Reshaping a minibinder against Ribonuclease T

The target was Ribonuclease T, an RNA-trimming enzyme, from Xylella fastidiosa. Its site combined a loop rich in hydrophobic and aromatic side chains with neighbouring strands and short stretches of helix.

Target sequence: MMNQSITPPTHPPMSQRFRGYLPVVVDVETGGFNWNHHALLEIACIPIEMDDTGRLYPGEVTSTHVIPAPGTDIDPKSLEVTGIILDHPFRFAKEEKLALEHIFTPVRTTMKKYKCQRAILVGHNAHFDLNFLNAAVTRTAYKRNPFHQFSVFDTVTLAGMAYGQTVLARAVQAAGLDWNAADAHSAVYDAEKTAHLFCTITNIWPLMVAG

Starting minibinder, 67 residues: MGKYDKNLEELRKQAPDYTPKQFRYIFREALREMRRTLPEEEFQESKAKLEQIKREHEELMRRKARQ

Predicted complex (target, then binder):
């Protein structure tokens, strides 16, 4: 570990670090690859926090299983890949609008904490997650969506630049973080690993916009 | 009666149909929910029941692999 004489520039507060955007990791599990056709089945979110030295760290995970929205389909092969069992006794799925409220509430609370005006979705292949989230917001007519409609931070791109790795498992390992393949494809597990990956890369990247 | 006793009984009935990956996933989900909602003593009691179901599933998977 390098000593503290090699220090980054002064870190702005979170309200300014990303131009008023709070980074929030989102991972979804779905009934397929088409957000206009396939169900949202599980969602996890992790707001990114900042300590008083300017280092980013993952916040607390919030997650829920989702009852497939009316009019959406589930490809059985997606269930085989993810291991999701729609009727298991600990699933405790919420209707889609209630699931969105559950997920968005801690995001709005953390935005208030850091005086951010919008959330920006962080994900691995982040537009996949954003597109499913936006489709769910549209289907439910949800009114208080805190996320930017188009902008993301994509850990594929960040890890590709930092480590030459674009696959989540490989990128996590390249960042010096553990990976257990048996735990993969859970929205919570994948969100936690993506959040640690985002923070690891961002914490070693000097902030070049100060002053 | 424990808060999750009915859910644990249903899990025990369904568990023989799960693959090891499916059971591991459900085990983690159950543990997370119980940790979030139960006081410590009640959590440990429910966790013990869940772990017994896990041992039963592992034994069944070993027996199937030998056949």
């Amino acid at each position: 570990m390098m000593n503290q004489s090699i220090t980054p520039p002064t870190h702005p507060p979170m309200s300014q670090r990303f131009r008023g955007y709070l980074p929030v990791v989102v991972d979804v599990e779905t009934g397929g690859f088409n957000w206009n056709h396939h169900a949202l089945l599980e969602i996890a979110c992790i707001p990114i926090e900042m300590d008083d030295t300017g280092r980013l760290y993952p916040g607390e995970v919030t997650s829920t299983h989702v009852i497939p929205a009316p009019g959406t389909d589930i490809d059985p092969k997606s269930l085989e890949v993810t291991g999701i069992i729609l009727d298991h006794p600990f699933r405790f799925a919420k209707e889609e609008k209630l699931a969105l409220e559950h997920i968005f509430t801690p995001v709005r609370t953390t935005m208030k904490k850091y005086k951010c005006q919008r959330a920006i979705l962080v994900g691995h292949n982040a537009h996949f997650d954003l597109n499913f989230l936006n489709a769910a917001v549209t289907r439910t007519a949800y009114k208080r969506n805190p996320f930017h409609q188009f902008s993301v931070f994509d850990t594929v791109t960040l890890a590709g630049m930092a480590y030459g790795q674009t696959v989540l498992a490989r990128a996590v390992q390249a960042a010096g973080l553990d990976w257990n393949a048996a735990d993969a494809h859970s929205a919570v597990y994948d969100a936690e690993k993506t959040a640690h990956l985002f923070c690891t890369i961002t914490n070693i990247w000097p902030l070049m916009v100060a002053g | 009666m424990g808060k999750y006793d009915k859910n644990l009984e249903e899990l025990r009935k369904q568990a023989p149909d799960y693959t090891p990956k499916q059971f591991r996933y459900i085990f983690r989900e159950a543990l997370r929910e119980m940790r979030r909602t139960l006081p410590e003593e009640e959590f440990q009691e429910s966790k013990a029941k869940l772990e017994q179901i896990k041992r039963e599933h592992e034994e069944l998977m070993r027996r199937k692999a030998r056949q």

All structures and binding outcomes described here were computed, and none was measured in an experiment.

At the start, binder residues Y4, N7, L8, L11, A30 and M34 surrounded F90 of the target's loop. The binder's second helix also ran past the target's E42, H65, D183 and V188. Each variant was made from, and compared with, the best design up to that point, called the reference.

1. Y25->P + I26->T, both in the second helix, ranked about level with the starting design. Tyrosine had hydrogen-bonded to target E42 and rested against H65 and S186, whereas proline only grazed target T82. Threonine kept isoleucine's contact with target H88. The contacts did not explain why these losses, and a residue that usually disrupts helices, were tolerated. Neither substitution was kept.

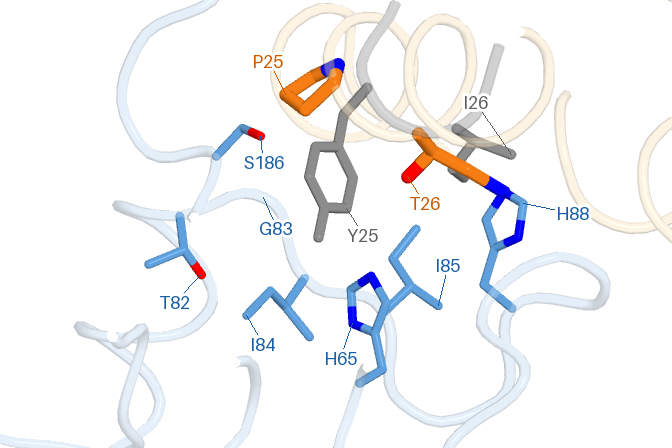
Y25->P + I26->T, with old side chains in gray, new ones in orange, and target residues including H65, T82 and H88 in blue. Throughout, dashed lines are the polar contacts of just the one model drawn; the discussion ignores those that don't recur across predictions.

2. Y25->A + A30->L ranked far worse. The binder could not be placed on the target with confidence, leaving no new contacts to interpret. Since the tyrosine had just proved dispensable, one possibility was that leucine crowded target F90, against which the small A30 had sat.

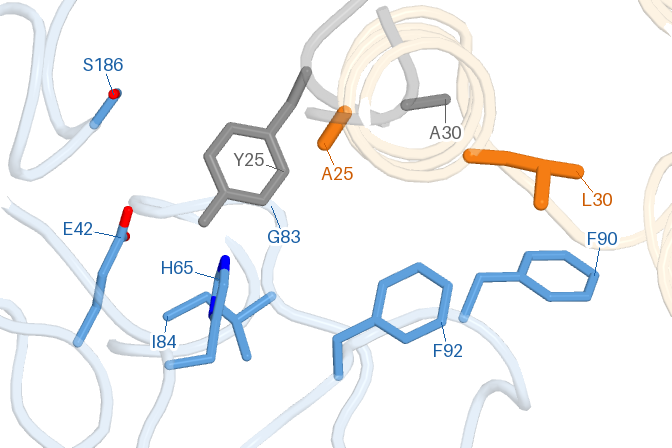
Y25->A + A30->L with target E42, H65, F90 and F92.

3. Q14->R + K21->R was predicted to bind more tightly and became the reference. Position 14, in the first helix, remained at the fringe of target D87, while position 21, in the second, added target E80 to its glancing contacts. Arginine near acidic residues may have helped electrostatically, but such faint contacts offered no firm explanation.

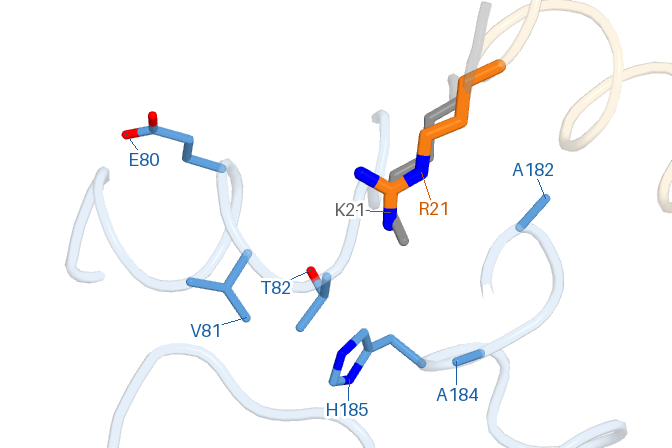
K21->R beside target E80, V81, T82, A184 and H185.

4. Y25->H + I26->T left the ranking essentially unchanged and was set aside. In the new reference, Y25 only skimmed the target. Histidine hydrogen-bonded to the backbone of target T82 and A184 and leaned on S186. Threonine lost contact with target I85, however, and binder R28 lost its salt bridge to target D183, so gains and losses may have cancelled.

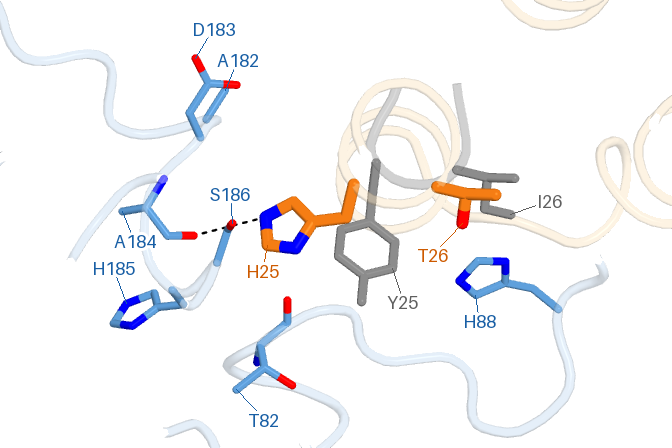
Y25->H + I26->T among target T82, H88, A184 and S186.

5. With N7->H + E33->F, the design again ranked about the same, and the reference stood. In the first helix, histidine traded asparagine's hydrogen bond to the target's P89 backbone for packing across P89, F90 and F92. In the second, phenylalanine lay against target F92, as glutamate had. Adding rings beside this aromatic patch brought no net benefit.

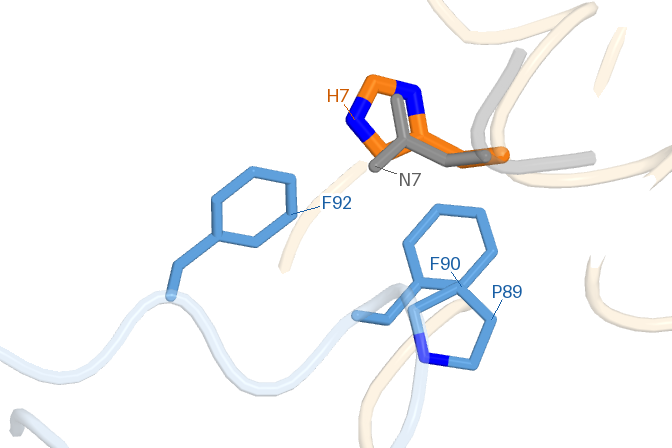
N7->H next to target P89, F90 and F92.

6. Y25->H + E29->S ranked better, and both substitutions were carried forward. Binder E29 had hydrogen-bonded to target H65, but held its negative charge close to target E42. Serine kept the bond without the charge, while H25 bonded to E42 and settled against target I84. Relief of repulsion was a plausible cause, given that H25 had brought no gain in variant 4, though the two changes may have cooperated.

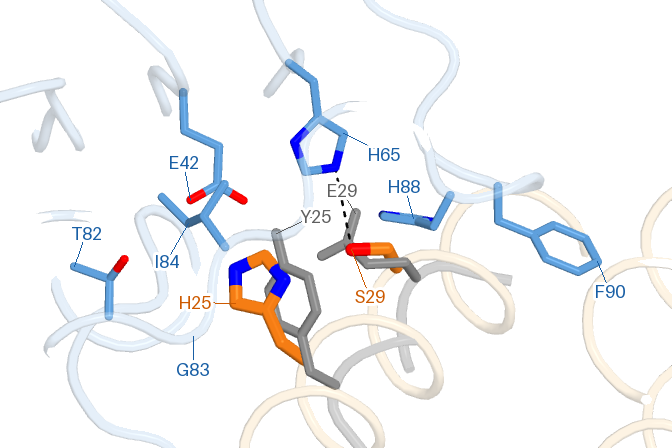
Y25->H + E29->S with target E42, H65, I84 and H88.

7. N7->E + L8->F was predicted to bind far more weakly. Both new side chains still touched target F90, but the hydrogen bond to the target's P89 backbone, which a charged glutamate cannot donate, disappeared. Binder H25 also lost its bond to target E42. Variant 5 had given up the P89 bond harmlessly, so the added charge or bulk seemed the likelier problem.

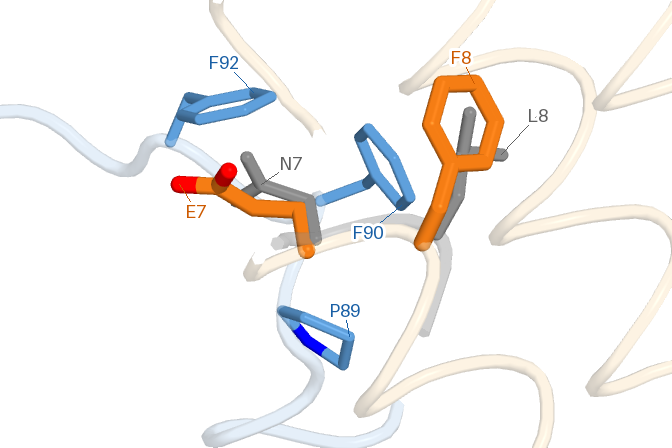
N7->E + L8->F at target P89, F90 and F92.

8. R14->Q + I26->T made no clear difference to the ranking and was not adopted. In the reference, R14 now formed a salt bridge with target D87 and a hydrogen bond to its backbone, and glutamine surrendered both. Threonine again held target H88 while losing I85. Those lost contacts therefore appeared dispensable in this setting.

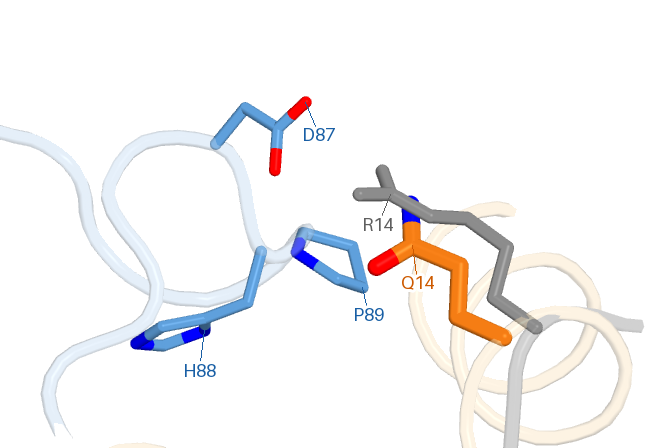
R14->Q near target D87, H88 and P89.

9. N7->W + R24->I + R28->L + E33->H ranked much worse, and no reliable bound arrangement emerged. The substitutions removed both arginines that had paired with target D183, put a bulky ring where asparagine had bonded to target P89, and altered a partner of target F92. Any of these could have contributed.

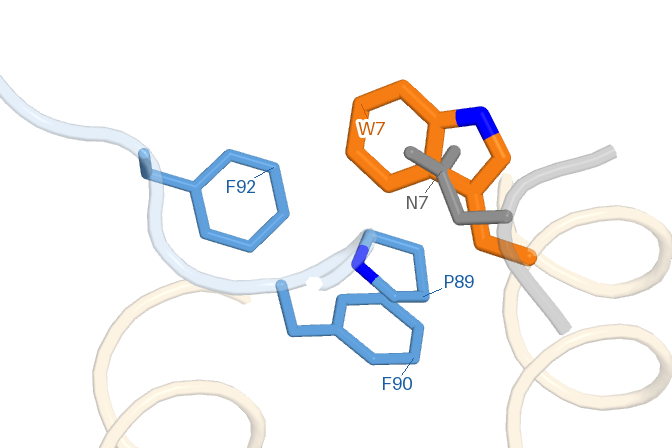
N7->W with target P89, F90 and F92.

10. I26->T + E33->I ranked on a par with the reference, which stayed in place. Threonine once more touched target H88 without I85, and isoleucine took over glutamate's contact with target F92. A hydrophobic side chain is a natural neighbour for phenylalanine, but this pair of substitutions showed no advantage.

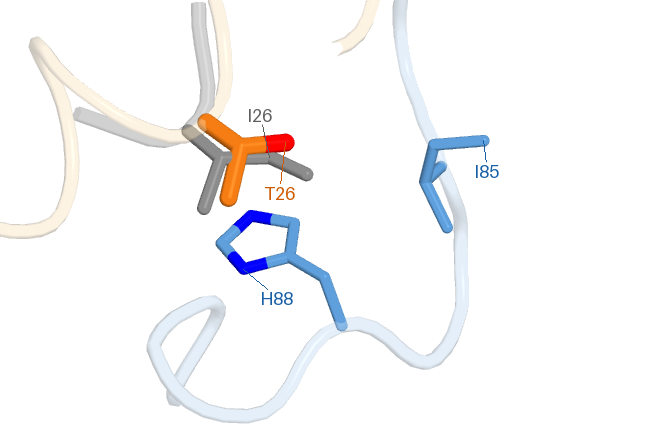
I26->T beside target I85 and H88.

11. M1->P + R28->A + R32->F + E33->I was predicted to bind more tightly, and all four entered the reference. In the second helix, R32 had rested only on target V188, whereas phenylalanine spread across V61, S63 and V188. Alanine gave up the salt bridge to target D183, I33 stayed on target F92, and position 1 made no lasting contact before or after. Covering the two valines with an aromatic ring was the most plausible gain, although it was never tested alone.

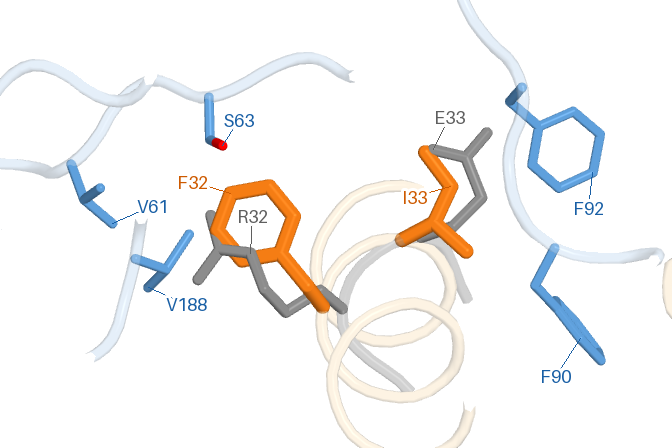
R32->F + E33->I with target V61, S63, F92 and V188.

12. For N7->V + Y18->L + H25->G + S29->H, the ranking was far worse. Valine lost the bond to the target's P89 backbone, and leucine, in the binder's connecting loop, scarcely reached target I85. Glycine, which also tends to loosen helices, abandoned target E42, G83 and I84. H29 made new hydrogen bonds to the backbone of target F90 and R91, but these evidently did not make up the difference.

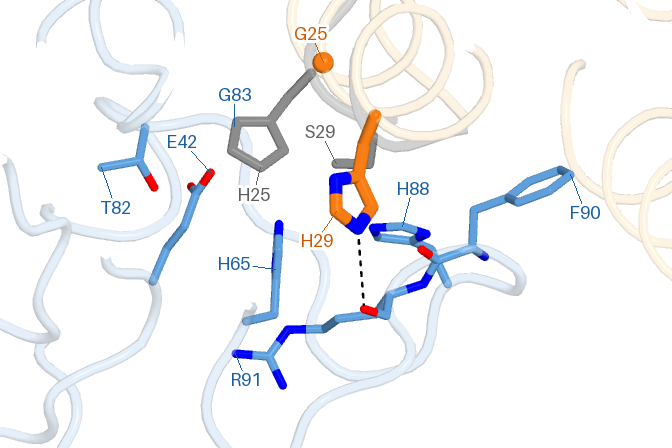
S29->H + H25->G among target E42, H65, F90 and R91.

13. Y18->W + R24->N ranked much like the reference and was not retained. Tryptophan kept the contact with target I85 and extended to H88. Asparagine stayed against target A182 and bonded to its backbone. Meanwhile, binder R21 exchanged its bond to target A184 for one to H185, suggesting an interface that had rearranged with little net gain.

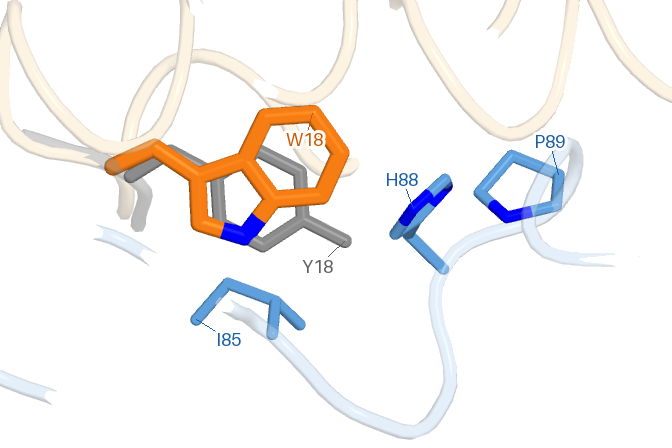
Y18->W near target I85, H88 and P89.

14. S29->Q + F32->N was predicted to bind much more weakly. Asparagine only brushed target S63, losing the ring's contacts with V61 and V188. Glutamine reached the backbone of target R91 but lacked serine's hydrogen bond to target H65, and binder H25 lost its bond to target E42. Both the uncovered hydrophobic patch and the disturbed polar bonds could have mattered.

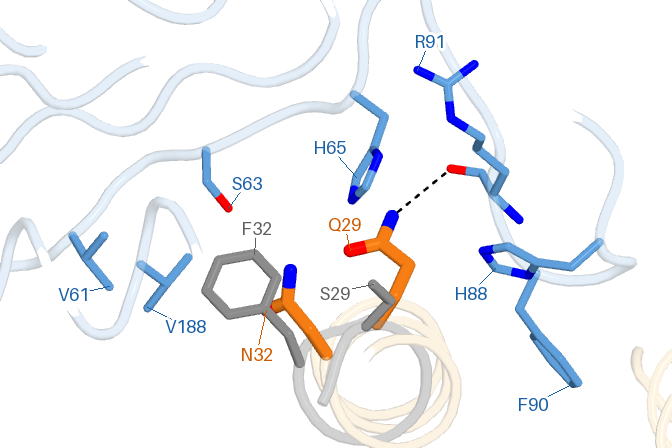
S29->Q + F32->N with target V61, S63, H65, R91 and V188.

15. M34->I + R36->A, late in the second helix, ranked slightly worse. The shorter, branched isoleucine hardly reached target F90, where methionine had nestled. Alanine dropped a faint contact with target V61, and binder F32 slipped off target V188. A little less packing on both hydrophobic patches was consistent with the small decline.

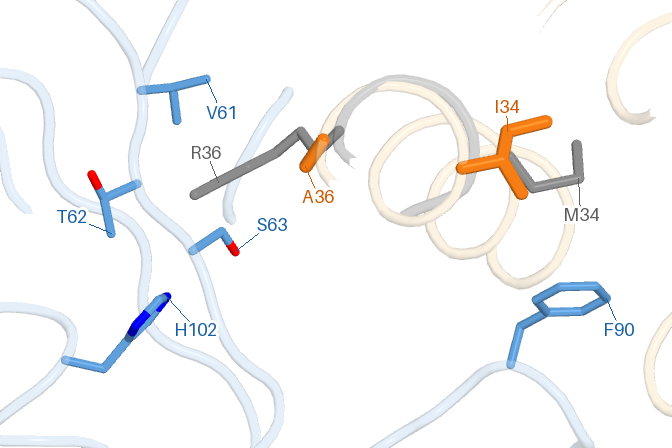
M34->I + R36->A beside target V61, S63 and F90.

16. N7->S + F32->T ranked far worse. Serine preserved the hydrogen bond to the target's P89 backbone, but threonine left target V61 and only grazed S63 and V188. Binder R21 also lost its hold on target T82 and A184. Together with variant 14, this suggested that a small polar residue was a poor replacement for the ring at position 32.

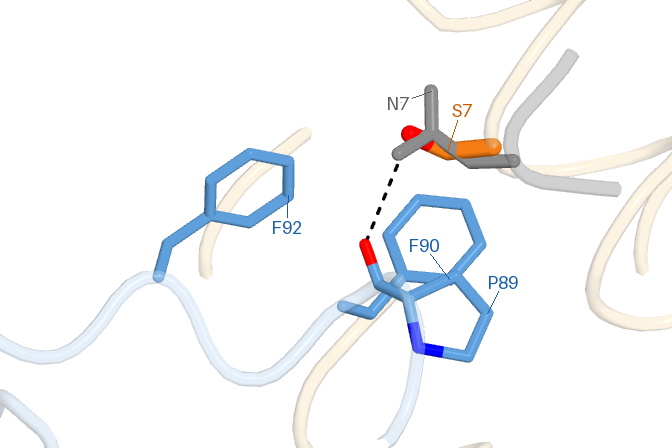
N7->S at target P89, F90 and F92.

17. E10->Y + R14->N + R21->L + R24->W was predicted to bind far more weakly. Tyrosine stayed on target P89, and tryptophan made extensive contacts, including hydrogen bonds to target A182 and D183. Yet the links from R14 and R21 to target D87 and A184 vanished, binder H25 left target E42, and binder L11 left target F90. Accommodating the large ring may have displaced the rest of the interface, though removing three positive charges near acidic residues was another candidate.

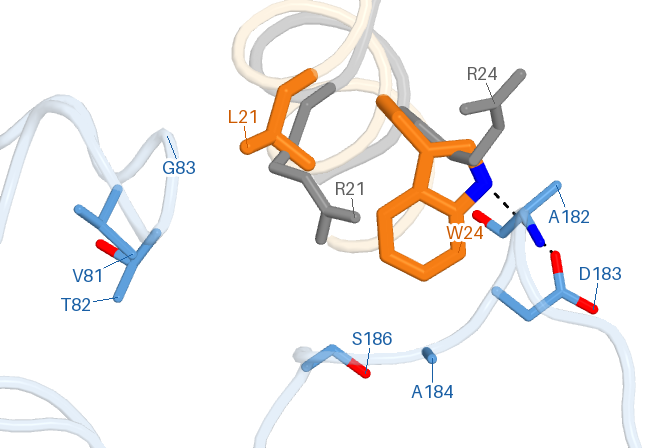
R21->L + R24->W among target T82, G83, A182, D183 and A184.

18. E10->W + R14->T + Q22->I + R24->G ranked much worse, with the binder's placement too uncertain to read contacts from. The replaced residues had engaged target P89, D87, G83, I85 and A182 from both helices. Disturbing so much of the interface while putting glycine into a helix may have been too much, but no single cause could be identified.

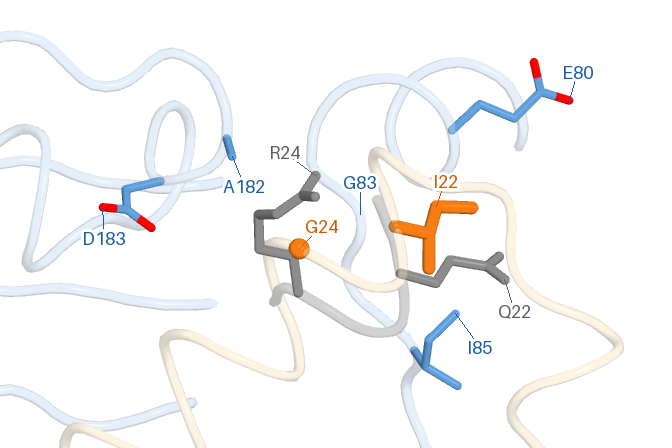
Q22->I + R24->G with target G83, I85, A182 and D183.

The best design overall was variant 11, which ranked far better than the start and had a confidently predicted interface. It carried M1->P + Q14->R + K21->R + Y25->H + R28->A + E29->S + R32->F + E33->I.

Final sequence: PGKYDKNLEELRKRAPDYTPRQFRHIFASALFIMRRTLPEEEFQESKAKLEQIKREHEELMRRKARQ

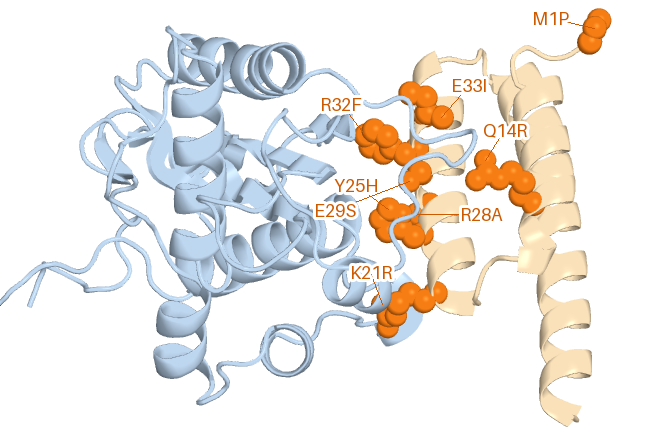
The whole final complex, with the target in pale blue, the binder in pale orange, and side chains that differ from the start as orange spheres.

So what did this target want from a binder? Because substitutions always came in groups, the preferences at single positions remained inferences. The predictions favored covering two hydrophobic patches. At the target's P89, F90 and F92, that meant largely nonpolar packing from binder Y4, L8, L11, a small A30, I33 and a flexible M34, with N7 bonding to the loop's backbone. At the target's V61 and V188, it meant a large hydrophobic side chain, phenylalanine, at binder position 32.

Between the patches, the predictions favored a small, neutral hydrogen-bonding residue at binder position 29 for target H65, paired with histidine at 25 for target E42. Binder R14 and R21 added polar links to target D87 and A184, although R14 appeared replaceable. Binder positions 18, 24, 26 and 33 also accepted some alternatives, and the final design did without a salt bridge to target D183.

The predictions argued against an acidic side chain beside target E42, small polar residues at binder position 32 and, less certainly, extra bulk at 8, 29 and 30. New contacts at one position were no guarantee of a better ranking when established ones were lost elsewhere.